# Nanobody design against a Planctomycetota DUF4258 domain-containing protein

Target sequence: MATRDEVVGFLSLFKGCLMLERYDVRDREKNRQALIDLDIAPQERREVLLGLEPEDYVAGPKPDDTDHTKDVWEFGTSLEGTEVYVKLRVVKDPNKSTVYRALVWSFHPAEYPMDYPLRGGGS

Starting nanobody, numbered sequentially along the chain: QVQLVETGGGLVQAGGSLRLSCAASGRTFSLLDMAWFRQAPGTEREFVALIDPFDVTNYADSVKGRFVISRDNDKNMAYLQMNSLKSEDTAIYYCGATYFLLGKILRKPSEYKYWGQGTQVTVSS

All structures and outcomes here are computed predictions, and no binding was measured.

## Trial 1: R27->W and F100->Y

The binder's R27, in CDR1, formed a salt bridge with target D71, while its CDR3 residue F100 lay against S12 and L13 on a target helix. The pair of changes ranked lower than the starting design.

W27 traded the salt bridge for packing on target E6, P61 and W73, and the new tyrosine kept the phenylalanine's contacts. Binder L31 slipped off target L13 and W73, which may have offset the new packing.

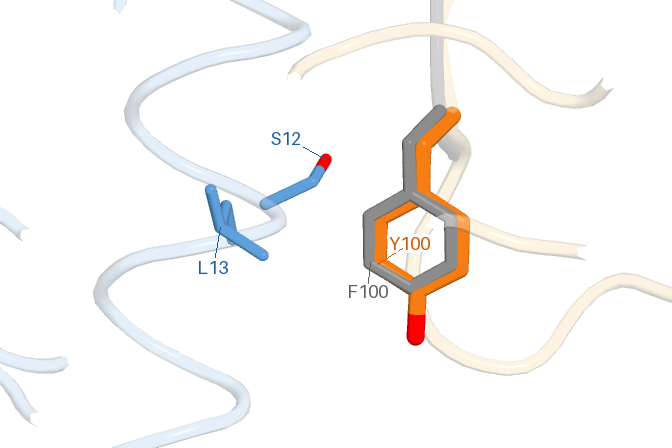
F100->Y beside target S12 and L13, with the old side chain gray, the new one orange and target residues blue. These views use one predicted model apiece and draw its polar contacts as dashes; a bond that most other predictions lack is treated as absent in the text.

## Trial 2: R27->K and Y99->L

R27 again started from its salt bridge, and Y99 in CDR3 rested on target D5 and E6, hydrogen-bonding to the latter. This variant came out far behind in the prediction.

K27 found no stable partner, and L99 touched only D5. Leucine has no hydroxyl to offer an acidic side chain, although either change could have caused the drop.

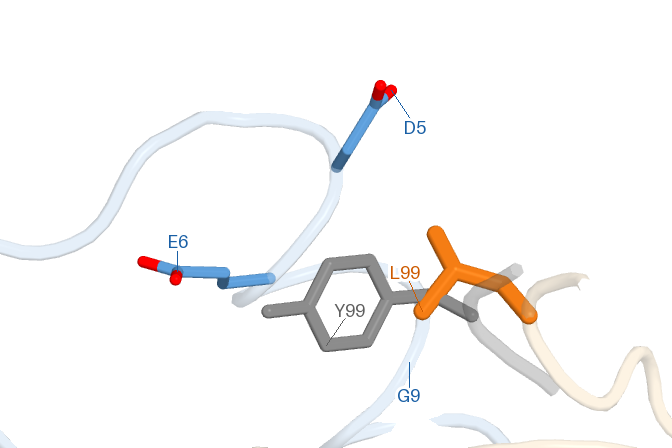
Y99->L with target D5, E6 and G9.

## Trial 3: F100->D

Besides packing on target S12 and L13, the binder's F100 made a backbone hydrogen bond to S12. Aspartate here was predicted to be severely damaging.

No reliable binding pose emerged. A small, charged side chain is probably a poor cover for the hydrophobic L13.

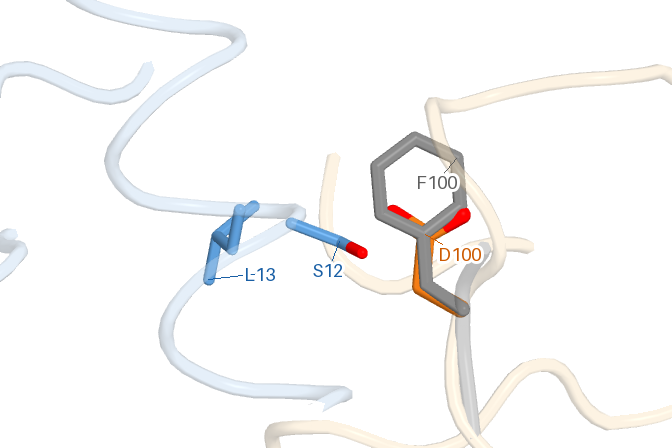
F100->D next to target S12 and L13.

## Trial 4: Y99->R and K113->R

Both CDR3 residues faced the acidic start of the target helix, Y99 at D5 and E6, and K113 in a salt bridge with D5. The double change was far inferior by the score.

The nanobody could not be placed with confidence. Arginine complements acids in principle, but charge alone was evidently not enough.

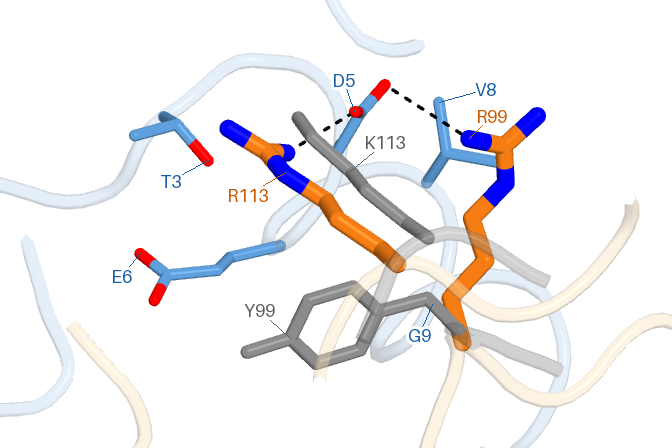
Y99->R and K113->R near target D5, E6, V8 and G9.

## Trial 5: L101->W

L101 in CDR3 only grazed target V8 and S12. The predicted effect of tryptophan was strongly negative.

W101 packed on V8 and no other contact was lost, so the contacts do not explain the result.

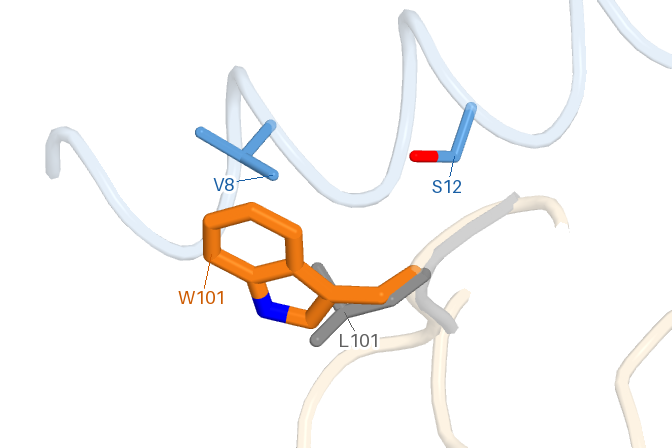
L101->W with target V8 and S12.

## Trial 6: P53->F and F54->S

In CDR2, P53 brushed target L13 and Y100, while F54 lay on target L13, G16 and C17. The variant ranked much lower.

Its pose was uncertain. Serine probably could not fill the space left by the ring, and losing proline may also have reshaped the loop.

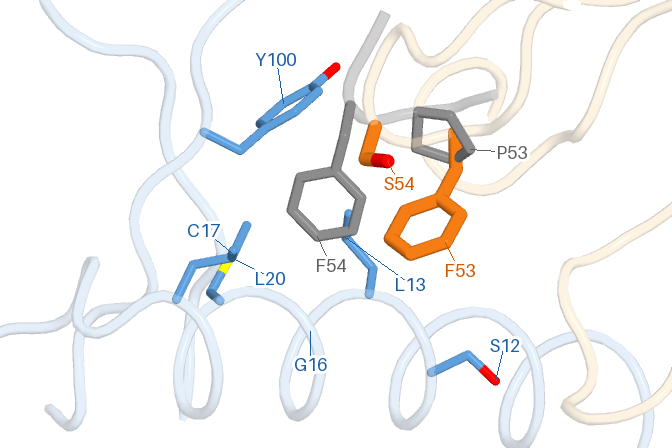
P53->F and F54->S laid onto the earlier design's pose, with target L13, G16, C17, L20 and Y100.

## Trial 7: K113->Y

The binder's K113 paired its positive charge with target D5. Tyrosine came out behind in the prediction.

Y113 packed on D5 and hydrogen-bonded to it, but this neutral contact probably did not make up for the salt bridge. Binder L31 also lost its packing on target G9 and L13.

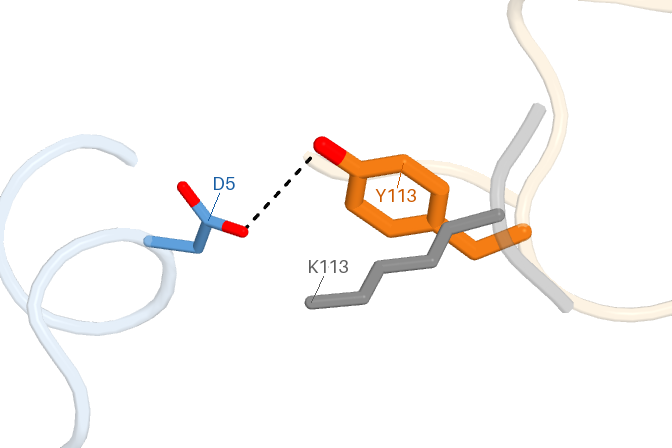
K113->Y beside target D5.

## Trial 8: T28->F and F100->L

T28 in CDR1 touched only target E6, and F100 covered target S12 and L13. Together the changes were predicted to be advantageous, and both entered the baseline.

F28 reached beyond E6 to target P61 and W73, whose rings suit an aromatic partner. L100 kept the phenylalanine's contacts, while R27 lost its salt bridge. The wider packing at 28 is a plausible source of the gain, but neither change was tested alone.

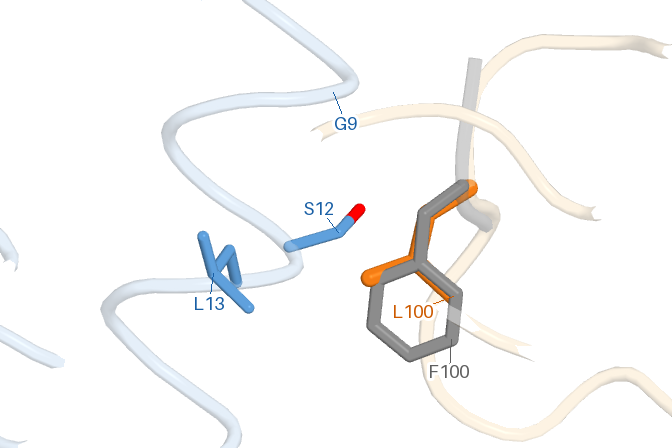
F100->L with target G9, S12 and L13.

## Trial 9: Y99->R

In the new baseline, Y99 still packed on target D5 and E6. Arginine alone was far inferior by the score.

As in trial 4, no dependable pose was found. The site seems to favor a flat ring against the helix over a flexible positive side chain.

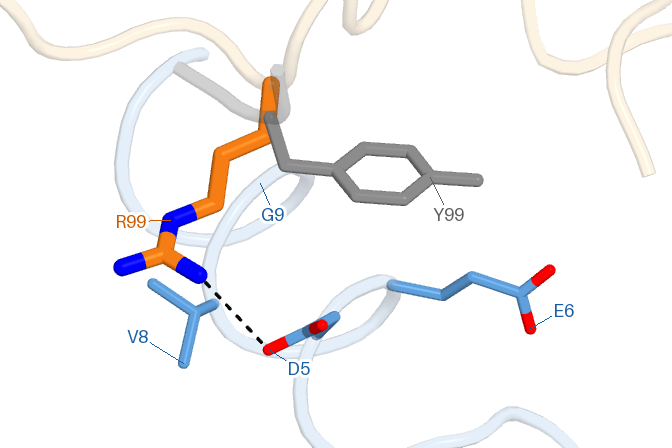
Y99->R near target D5, E6, V8 and G9.

## Trial 10: S30->D

S30 in CDR1 made only glancing contact with target L13 and Y100. The change ranked higher and was carried forward.

D30 formed a salt bridge with K92 and packed on Y100, both on target strands. The framework joined in, with R71 touching target T98 and N73 gaining backbone hydrogen bonds to target K92 and S97. The new charge pair probably helped seat this side of the nanobody.

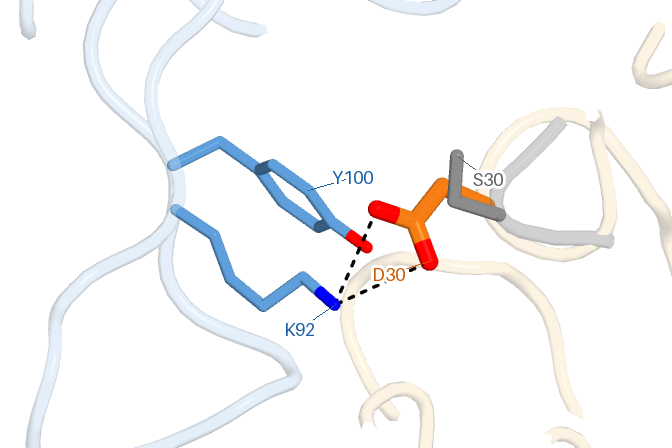
S30->D with target K92 and Y100.

## Trial 11: D30->Y and L102->Y

D30 contacted target K92 and Y100, while L102 in CDR3 lay on target S12, K15 and M19. The two tyrosines were predicted to be tolerated, ranking about level with the baseline, and were not kept.

Y30 gave up the salt bridge and packed on target L13. Y102 kept S12 and M19 but exchanged K15 for G16. CDR2 gained hydrogen bonds to target T98 and Y100, so gains and losses may have cancelled.

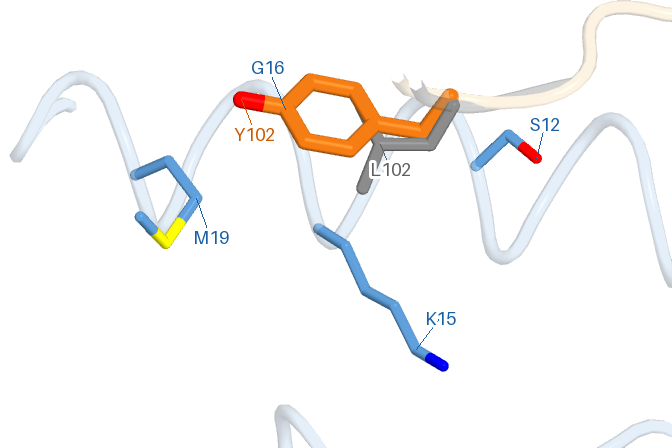
L102->Y with target S12, K15, G16 and M19.

## Trial 12: L31->R

L31 in CDR1 sat on G9, F10 and L13, a nonpolar stretch of the target helix. Arginine there was predicted to be highly damaging.

R31 touched the same residues, probably at the cost of burying a charge. The binder also lost the D30 salt bridge and the packing of L100 on target L13 and L102 on target M19.

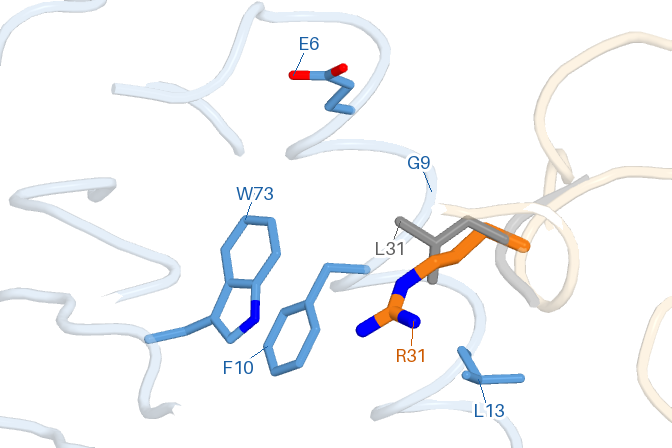
L31->R among target E6, G9, F10, L13 and W73.

## Trial 13: L31->R and F54->Y

L31 covered the same nonpolar stretch, and F54 by now spanned target L13, G16, C17, L20 and Y100. The predicted effect was strongly negative.

The complex had no trustworthy pose. R31 alone had already caused a large drop, so this says little about tyrosine at 54.

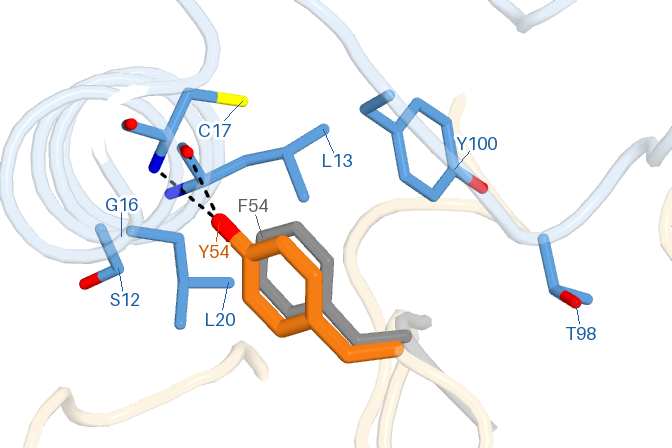
F54->Y with target L13, G16, C17, L20 and Y100.

## Trial 14: K104->V

K104 in CDR3 had no lasting contact with the target. Valine left the ranking essentially unchanged and was not adopted.

V104 made no stable contact either, consistent with a position outside the interface.

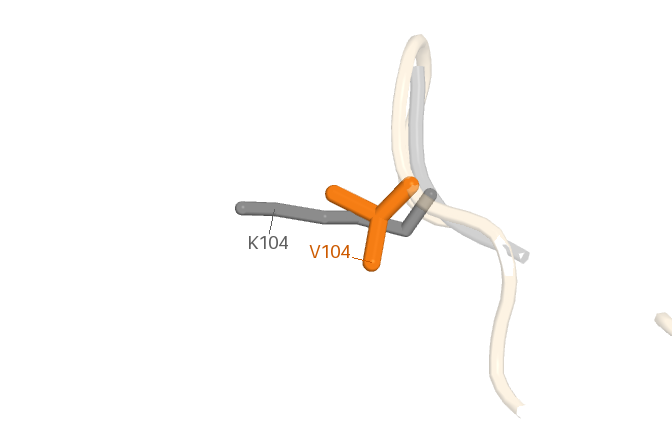
K104->V, with no target residue close enough to be drawn.

## Trial 15: L102->N

The binder's L102 packed on target S12, K15 and M19, and its backbone hydrogen-bonded to S12. Asparagine came out far behind in the prediction.

N102 kept the S12 contacts but lost K15 and M19. Leucine and tyrosine both reached M19, suggesting that this site needs a sizeable nonpolar surface.

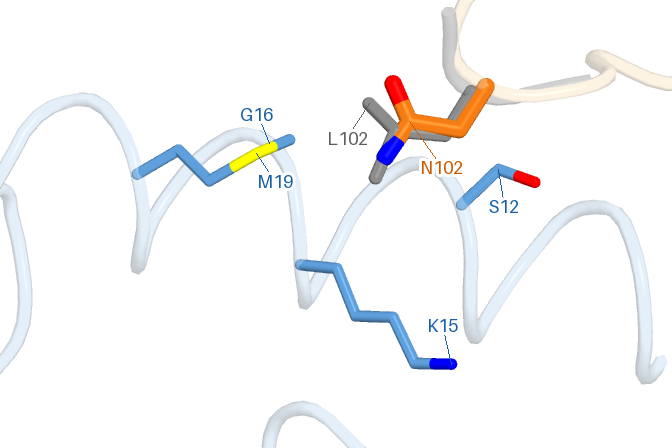
L102->N with target S12, K15, G16 and M19.

## Trial 16: D55->G and L100->F

D55 in CDR2 rested on target T98, and L100 on target S12 and L13. This combination was superior by the score and became the baseline.

G55 scarcely touched T98, the restored F100 kept the leucine's contacts, and L102 regained target G16. Glycine may have relaxed CDR2, or the ring may have fitted the helix better, but the contacts do not settle which change helped.

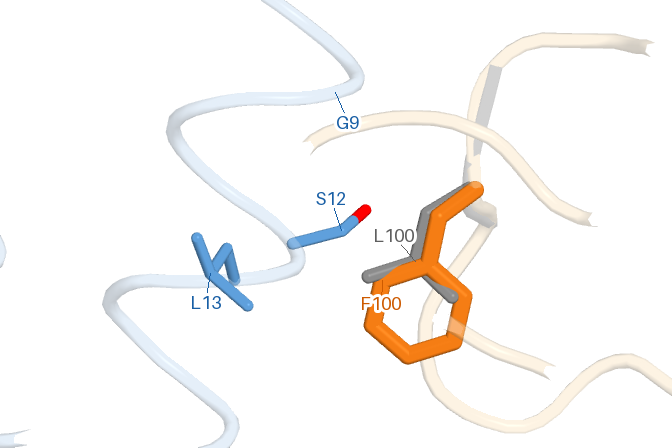
L100->F with target G9, S12 and L13.

## The final design

The best design came from trial 16 and differed from the start by T28->F, S30->D and D55->G. It ranked far higher than the starting nanobody, with a confidently predicted interface.

Final sequence: QVQLVETGGGLVQAGGSLRLSCAASGRFFDLLDMAWFRQAPGTEREFVALIDPFGVTNYADSVKGRFVISRDNDKNMAYLQMNSLKSEDTAIYYCGATYFLLGKILRKPSEYKYWGQGTQVTVSS

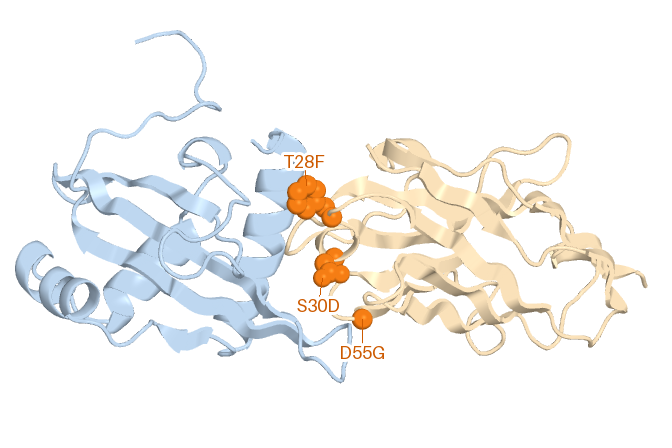
The final complex, with the target pale blue, the binder pale orange and the side chains that differ from the start as orange spheres.

## What this target wants from a binder

The predictions favor nonpolar cover along the target helix. Binder L31 sat on G9, F10 and L13, F54 on the stretch from L13 to L20, and phenylalanine or leucine at 100 on S12 and L13. Position 102 needed enough hydrophobic bulk to reach M19, and the backbones of 100 and 102 hydrogen-bonded to S12. Aromatic rings extended this surface, with Y99 on target D5, E6 and G9, and F28 on target P61 and W73.

They also favor charge pairs at the edges, with binder K113 facing target D5, and binder D30 and D74 facing target K92. Framework N73 added hydrogen bonds on the K92 side.

The predictions argue against arginine at binder position 31 or 99, aspartate at 100, tryptophan at 101, asparagine at 102 and tyrosine at 113. Removing the ring at 54 also looked risky, though it was tried only alongside another change.